The target is a VapC45 PIN like domain-containing protein from Micromonosporaceae.

Target sequence: MRPEFLADRNLGKRVVQVLRAAGESVHTLADVFGEGNAQGVEDESWISYAGSRNWVALTKDRRIRHVTREREAVREHDVMLFALANANLGFADMAGAFLLAMPHIHGICAAKPGGSIWVVQRNGAVERIWPQPREWDLRAWP

Starting nanobody binder, numbered sequentially along the chain: EVQLVESGGGLVQAGGSLRLSCVASGITISNRTMAWYRQPPGNERDWVATIVLGMLLYADSVKGRFTVSRDNAKNTLYLQMNSLEPEDTATYYCWDYKLNIWGQGTLVTVSS

Folding the sequences together gives this model.
């Protein structure tokens, strides 16, 4: 079963366009809330909506730093969230990072880890940052 | 068996040009999402350029100097590299998104 994604507005339309062109199912906040309304959407509102649809959240790292509300929404709504480690990449580098990481992201999604936050590196590495992995969690990872 | 085979690397002086080829077998590359990556000596792999349908994307460091193209009749992806700089020295890899497969790479060395 292929995941469906909900892209945070901060990724930009061009990143979404590239991921869609590569064959990924990516929805936007504009798709969900209407073009003019997407700018005012609170972090917990879009994460709650992603959870209601079993969609996987994509964003860039700056939102992870404002932590408590996003983590609470991720936990409460059982959402997997993938964020770019470097929030200052241009759109082409952002798209490249997600494309390179996508096989790993699909594997993580297929393992169904529950509500979790992952960081995507430029080199395609994907690491869970919340909940923090414990030694026994790492051993059991599928 | 699907294979990607890069060629065209070599030693070139700064300011020079090279064209890399990635010949695919076992798949037809038309309309596929494919990319070029490079790994400088002792460093991590860096993204260079991607072709997605009709879109061409370039890393900022190569924009304006490198061009990706595809010849469907020859089943070959190209990377034209102009105005080469010593910082472009790397092993260049071709990558197919759908299959997540890499070629063996071709070494480009740019001397000052």
């Amino acid at each position: 079963m292929r995941p469906e994604f909900l892209a945070d507005r901060n990724l930009g339309k061009r990143v979404v366009q590239v991921l869609r062109a590569a064959g990924e199912s990516v929805h936007t906040l504009a798709d969900v809330f209407g073009e003019g309304n997407a700018q005012g959407v609170e972090d917990e509102s879009w994460i709650s909506y992603a959870g209601s649809r079993n969609w996987v959240a994509l964003t860039k790292d700056r939102r992870i730093r404002h932590v408590t509300r996003e983590r609470e929404a991720v936990r409460e709504h059982d959402v997997m969230l993938f964020a770019l480690a470097n929030a200052n990449l241009g759109f082409a580098d952002m798209a490249g990072a997600f494309l390179l990481a996508m096989p790993h992201i699909h594997g993580i999604c297929a393992a169904k880890p529950g509500g979790s936050i992952w960081v995507v590196q430029r080199n395609g590495a994907v690491e869970r940052i919340w909940p923090q992995p414990r030694e026994w969690d790492l051993r059991a990872w599928p | 068996e699907v294979q990607l085979v890069e060629s065209g690397g070599g030693l070139v002086q700064a300011g020079g040009s090279l064209r890399l080829s990635c010949v695919a077998s076992g798949i037809t590359i038309s309309n596929r999402t494919m990319a070029w990556y490079r790994q400088p000596p002792g460093n991590e792999r860096d993204w260079v350029a991607t072709i997605v349908l009709g879109m061409l994307l370039y890393a900022d460091s190569v924009k304006g100097r490198f061009t990706v193209s595809r010849d469907n009749a020859k089943n070959t992806l190209y990377l034209q590299m102009n105005s080469l700089e010593p910082e472009d020295t790397a092993t260049y890899y071709c990558w197919d998104y759908k299959l997540n497969i890499w070629g063996q790479g071709t070494l480009v060395t740019v001397s000052s």

Nothing here is measured in a lab: every structure, and the verdict on every change, comes from a computer prediction.

Step 1. What happens with Ser30Gly in the binder's CDR1 loop and Gly54Asp in CDR2? Neither original residue keeps a steady contact with the target.

Result: The pair comes out ahead in the prediction and becomes the running best. The new residues make no lasting contact either, so the contacts do not explain the gain, and neither swap can be credited alone.

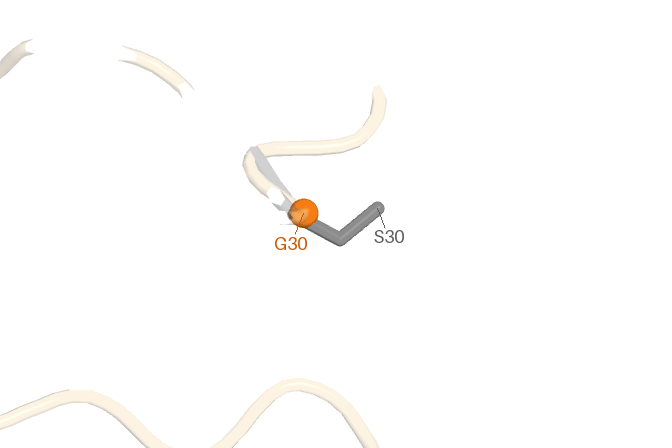
Ser30Gly has no target residue close enough to draw; in the close-ups, old side chains are gray, new ones orange and target residues blue. Only one of the repeated predictions is pictured each time, with dashes for its possible hydrogen bonds; the text goes by what most predictions agree on, which may be fewer bonds.

Step 2. How does the binder respond to Leu53Phe and Tyr97Asp? Leu53, in CDR2, rests against target Ala21. Tyr97, in CDR3, lies against target Ala22, Leu99 and Met102 and hydrogen-bonds to target Glu24.

Result: The variant falls far behind, with no reliable placement on the target. Aspartate removes a ring from a nonpolar patch and could repel Glu24, a plausible cause, although Phe53 may contribute.

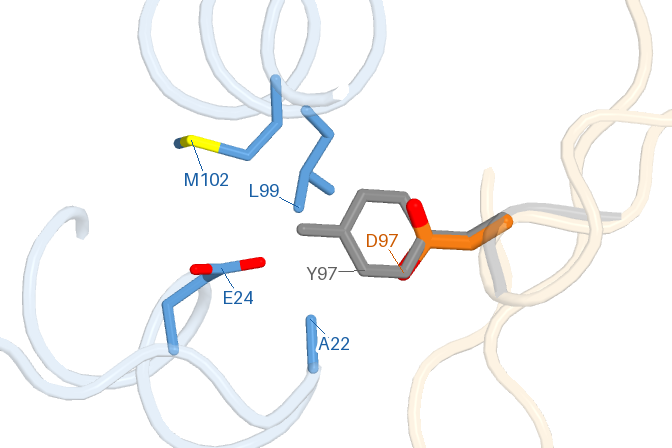
Tyr97Asp is overlaid on the earlier design's pose, with target Ala22, Glu24, Leu99 and Met102.

Step 3. What do Ile29Val and Leu53Ala do? Both shorten a nonpolar side chain. Ile29, in CDR1, has no steady target contact, while Leu53 touches target Ala21.

Result: This design comes out ahead and takes over as the running best. Neither Val29 nor Ala53 holds a contact with the target. Leucine's packing on Ala21 appears dispensable, but why the pair helps is unclear.

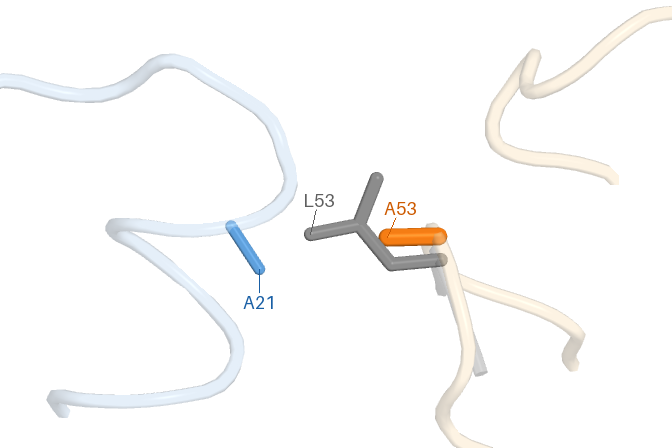
Leu53Ala is shown beside target Ala21.

Step 4. What is the effect of Thr50Val, which trades a hydroxyl for a methyl group in CDR2? Thr50 only grazes target Leu99.

Result: The prediction is about level, and the running best stays. Valine, similar in shape, also just grazes Leu99. Elsewhere, binder Asp46 gains a salt bridge to target Arg122, and binder Trp47 gains a hydrogen bond to target Asp93 and packing on target Leu100. Binder Trp95 and Trp102 lose target Leu99 and Leu100, respectively, so gains and losses may cancel.

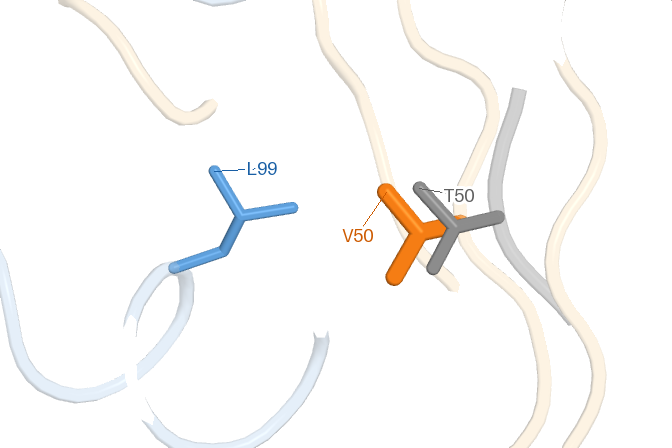
Thr50Val is shown next to target Leu99.

Step 5. How does Trp95Phe fare? Trp95, in CDR3, packs against target Leu99 and Leu100.

Result: It lands far behind, and no dependable pose is predicted. Since this swap stands alone, aromatic character is evidently not enough here. Tryptophan's larger double ring probably covers the leucines, or supports the binder's own loop, in a way phenylalanine cannot.

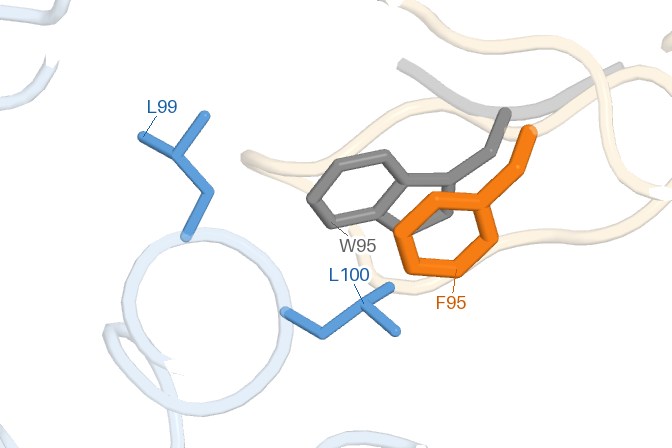
Trp95Phe is shown with target Leu99 and Leu100.

Step 6. What follows from Thr33Phe and Val52His? Thr33, in CDR1, brushes target Ala22, and Val52, in CDR2, sits against target Ala21 and Ala22.

Result: The prediction puts the pair far behind and cannot dock it with confidence. Target alanines let a partner approach closely, so the added rings may crowd this spot. Either swap could be responsible.

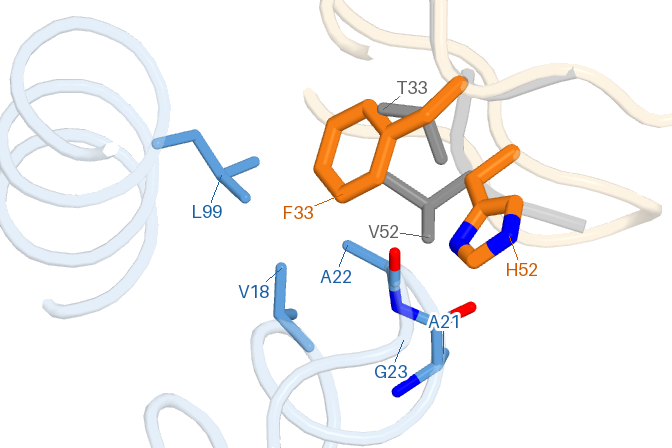
Val52His and Thr33Phe are overlaid on the earlier design's pose, with target Val18, Ala21, Ala22, Gly23 and Leu99.

Step 7. What about Tyr97Asn and Asn100Ile, both in CDR3? Tyr97 spans target Ala22, Glu24, Leu99 and Met102, while the binder's Asn100 leans on target Pro103.

Result: Together they come out far behind, without a trustworthy pose. Asparagine can form hydrogen bonds but probably lacks tyrosine's reach and broad packing face. The part played by Ile100 cannot be separated out.

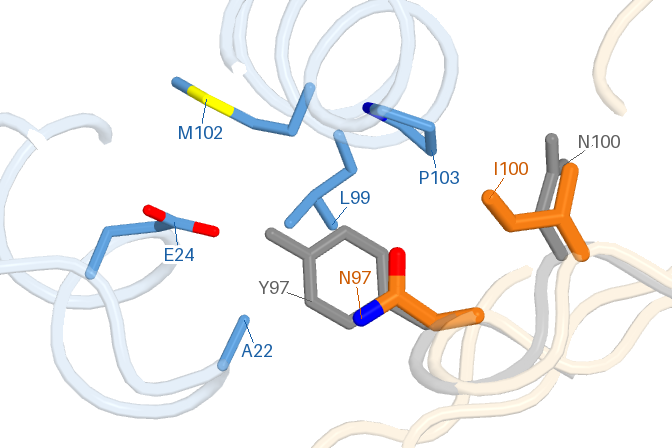
Tyr97Asn and Asn100Ile appear with target Ala22, Glu24, Leu99, Met102 and Pro103.

Step 8. Where do Leu57Ile and Tyr97His leave the design? Leu57, in CDR2, nestles against target Val18 and Phe91. Tyr97 combines nonpolar packing with its hydrogen bond to target Glu24.

Result: The design drops far behind, and its position on the target is uncertain. Histidine offers a smaller, more polar ring, and isoleucine branches closer to the backbone than leucine. Either change of shape could spoil the fit.

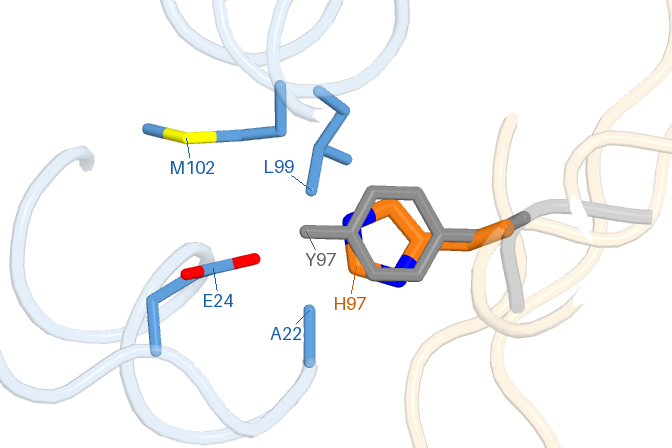
Tyr97His is drawn among target Ala22, Glu24, Leu99 and Met102.

Step 9. What comes of Val52Gly with Tyr97Leu? Val52 covers target Ala21 and Ala22, and Tyr97 also meets Ala22, along with target Glu24, Leu99 and Met102.

Result: This combination ends up far behind, with no convincing complex. Glycine has no side chain to pack, and leucine cannot hydrogen-bond to Glu24 through its side chain. The cover around Ala22 is probably thinned from both sides.

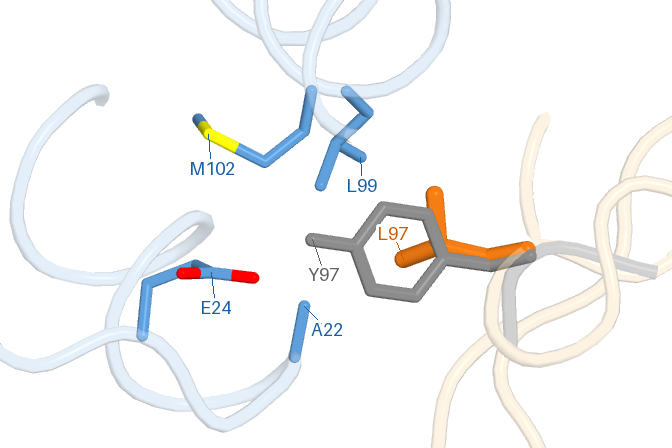
Tyr97Leu is overlaid on the earlier design's pose, near target Ala22, Glu24, Leu99 and Met102.

Step 10. What does Tyr97Phe do by itself? It removes only the hydroxyl from the residue that packs on target Ala22, Leu99 and Met102 and bonds to target Glu24.

Result: The variant comes out behind. Phe97 keeps the nonpolar contacts and rests against Glu24, but the hydrogen bond is gone. This suggests that the ring is enough to hold the pose and that the hydroxyl adds a useful polar anchor.

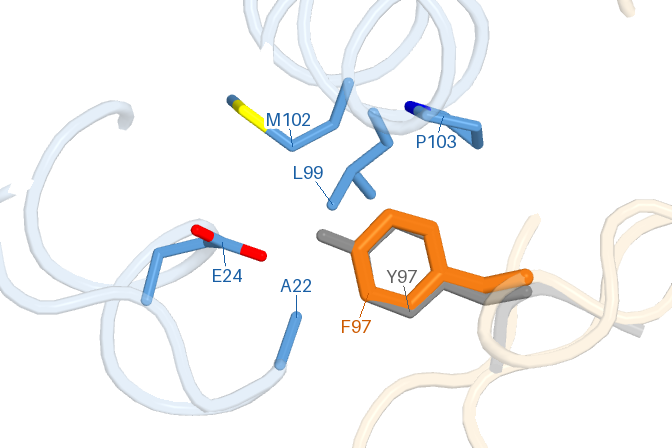
Tyr97Phe is shown with target Ala22, Glu24, Leu99, Met102 and Pro103.

Step 11. How do Tyr58Phe and Asn100Gly play out? Tyr58, in CDR2, makes only glancing contact with target Ala92, and binder Asn100 rests on target Pro103.

Result: The pair trails far behind in the prediction. Phe58 still skims Ala92, while Gly100 has no steady contact. Losing Pro103 and loosening CDR3 with a glycine could explain the drop, but the missing hydroxyl at 58 may also matter.

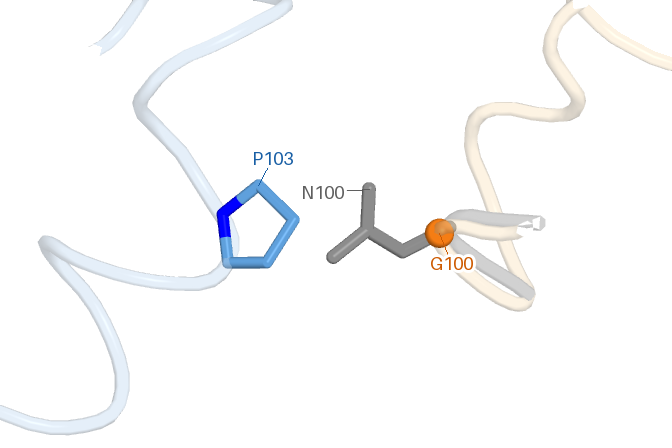
Asn100Gly is shown beside target Pro103.

Step 12. What happens when Val52Phe accompanies Tyr97Leu? Val52 contacts target Ala21 and Ala22, and Tyr97 contacts target Ala22, Glu24, Leu99 and Met102.

Result: The variant comes out far behind and finds no reliable pose. Tyr97Leu fares similarly with glycine or phenylalanine at 52, which casts suspicion on the leucine, though both changes at 52 could be harmful too.

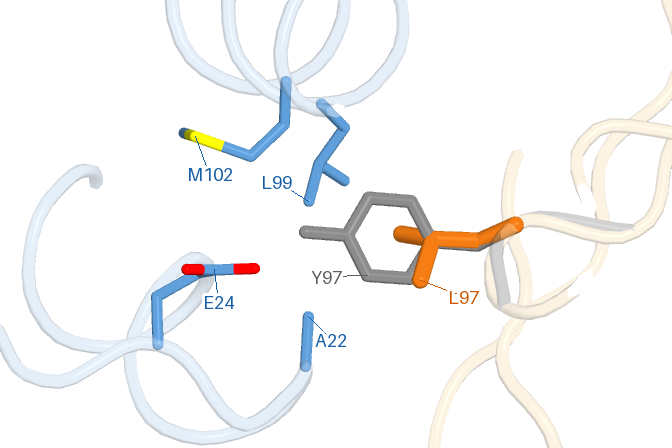
Tyr97Leu, laid onto the earlier design's pose, appears with target Ala22, Glu24, Leu99 and Met102.

Step 13. And what if Val52Phe is paired with Asn100Leu? Val52 lies on target Ala21 and Ala22, and binder Asn100 on target Pro103.

Result: The prediction leaves this design far behind, with its docking unresolved even though Tyr97 is intact. Phenylalanine may be too bulky for valine's place against the helix, but Leu100 could instead be disturbing CDR3.

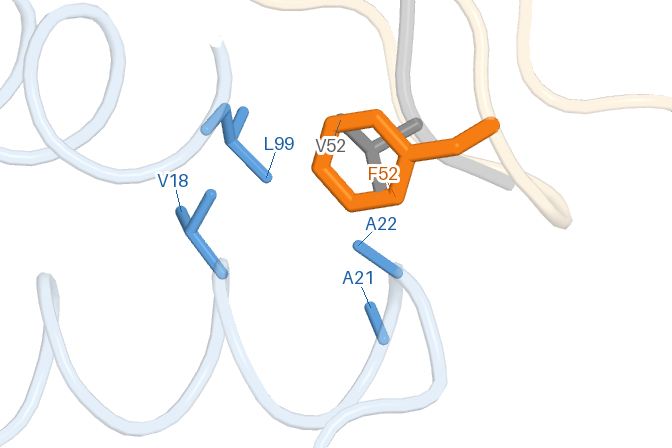
Val52Phe is drawn with target Val18, Ala21, Ala22 and Leu99.

Step 14. What does Tyr58His change? The binder's Tyr58 has just a light touch on target Ala92.

Result: Histidine comes out behind. It keeps that light touch, but binder Trp95 loses its packing on target Leu99. The effect may be indirect, with tyrosine helping to hold the binding face in shape.

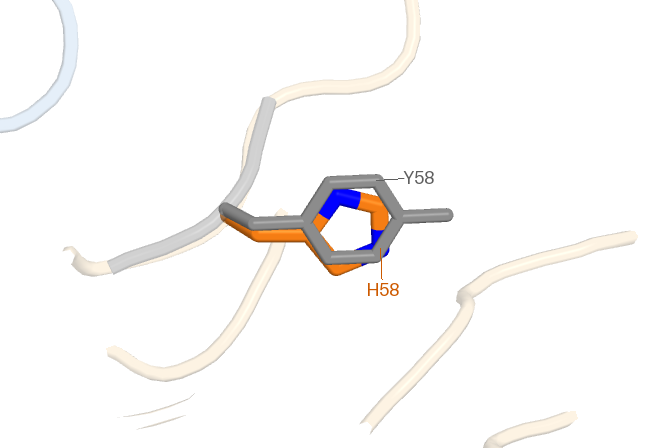
Tyr58His is shown with no target residue near enough to draw.

Step 15. How do Val52Ala and Lys98Arg fare? Val52 packs against target Ala21 and Ala22, whereas Lys98, in CDR3, has no steady target contact.

Result: They finish far behind, and no pose is predicted with confidence. Lys98Arg preserves the charge at a position that makes no contact, so lost packing at 52 is the likelier cause. Larger and smaller replacements for Val52 all accompany steep drops, though none is tested alone.

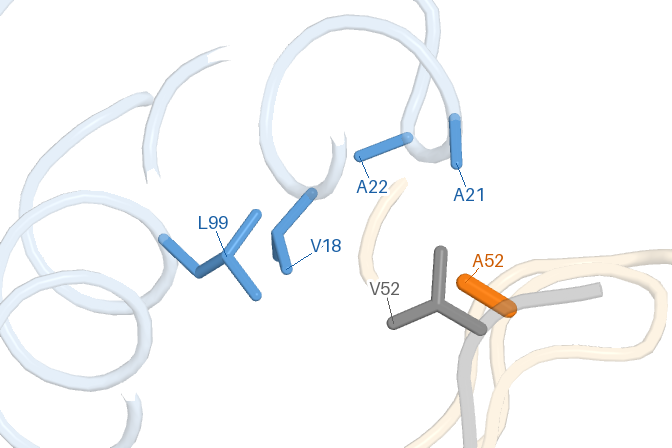
Val52Ala appears with target Val18, Ala21, Ala22 and Leu99.

Step 16. What is the effect of Ala53Arg in CDR2? Ala53 makes no lasting contact with the target.

Result: Arginine comes out ahead in the prediction, and this design becomes the running best. Arg53 hydrogen-bonds to the backbone of target Ala21. Its long, flexible side chain probably reaches a carbonyl oxygen exposed near the helix end, a bond that the leucine, phenylalanine and alanine side chains cannot make.

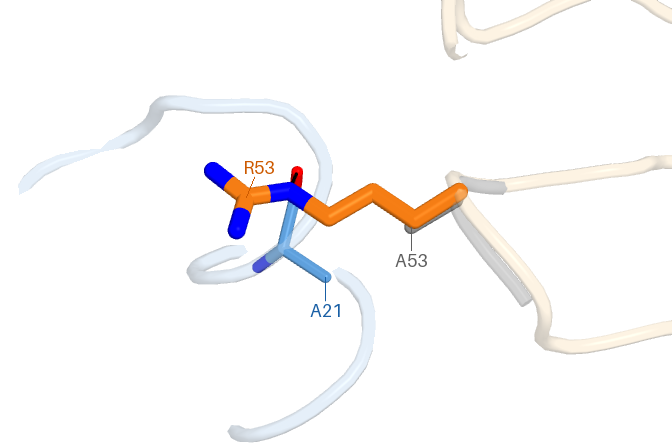
Ala53Arg is shown next to target Ala21.

Step 17. What do Leu57Ala and Tyr58Glu do together? Leu57 sits against target Val18 and Phe91, and Tyr58 skims target Ala92.

Result: The pair slips far behind, with no credible placement. Alanine probably leaves a gap at the nonpolar patch, while glutamate replaces a ring with a negative charge. Their separate costs are unknown.

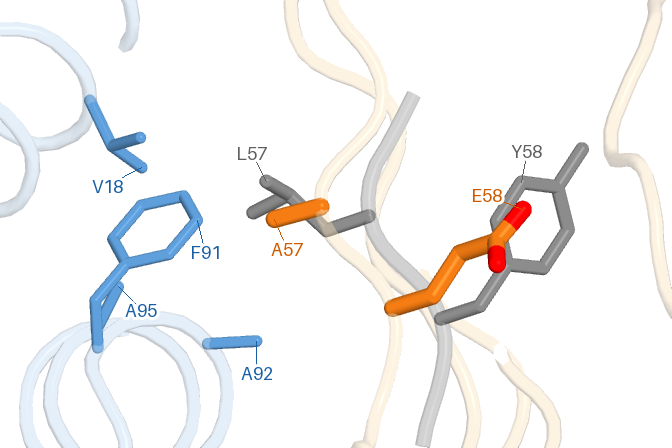
Leu57Ala and Tyr58Glu are drawn with target Val18, Phe91, Ala92 and Ala95.

Step 18. How does the binder respond to Thr50Met? Thr50 has only marginal contact with target Leu99.

Result: The swap comes out behind. Met50 packs against target Gly96, Leu99 and Leu100, binder Asp46 forms a salt bridge with target Arg122, and binder Trp47 reaches target Leu100. However, binder Trp95 loses target Leu99 and binder Trp102 loses target Leu100. Valine causes the same losses without falling behind, so methionine's extra bulk may be the problem. Added contacts need not mean a better fit.

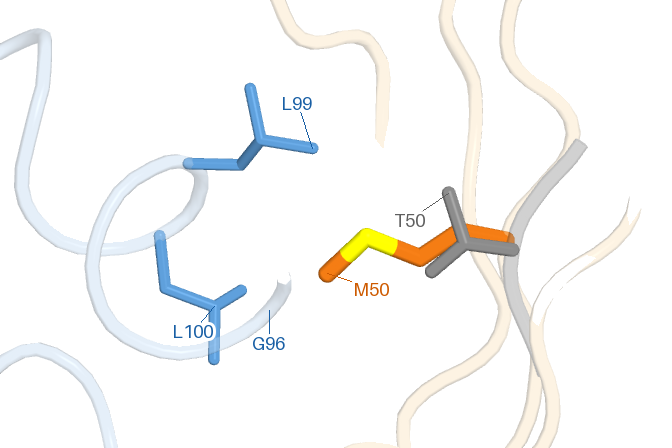
Thr50Met is shown with target Gly96, Leu99 and Leu100.

The best design overall is the one from step 16. It carries Ile29Val, Ser30Gly, Leu53Arg and Gly54Asp, and it comes out far ahead of the start, with a confidently predicted interface.

Final sequence: EVQLVESGGGLVQAGGSLRLSCVASGITVGNRTMAWYRQPPGNERDWVATIVRDMLLYADSVKGRFTVSRDNAKNTLYLQMNSLEPEDTATYYCWDYKLNIWGQGTLVTVSS

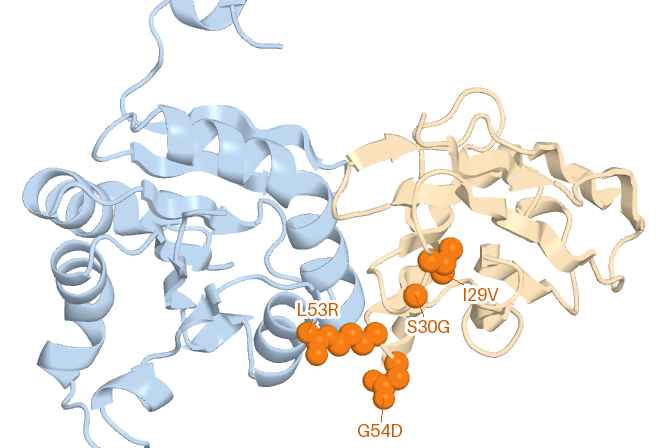
The whole final complex shows the target in pale blue, the binder in pale orange and the side chains that differ from the start as orange spheres.

What this target wants, according to the predictions, is close nonpolar packing on its helices with hydrogen bonds at the edge. The clearest preferences are a large tryptophan at binder position 95, over target Leu99 and Leu100, and tyrosine at 97, with its ring on target Ala22, Leu99 and Met102 and its hydroxyl at target Glu24. Arginine is favored at 53, where it bonds to the backbone of target Ala21, and tyrosine is preferred to histidine at 58.

On evidence from paired swaps, the predictions also favor a compact valine at 52 against the target's alanines, leucine at 57 against target Val18 and Phe91, and asparagine at 100 against target Pro103. Binder Thr33, Tyr37, Trp47, Met55 and Trp102 supply further packing, but none is tested alone. Binder Asp60 remains near the like-charged target Asp93, also untested.

The predictions argue against shrinking Trp95, stripping the ring or hydroxyl from Tyr97, resizing Val52, and putting a long side chain such as methionine at 50, where threonine and valine do about equally well.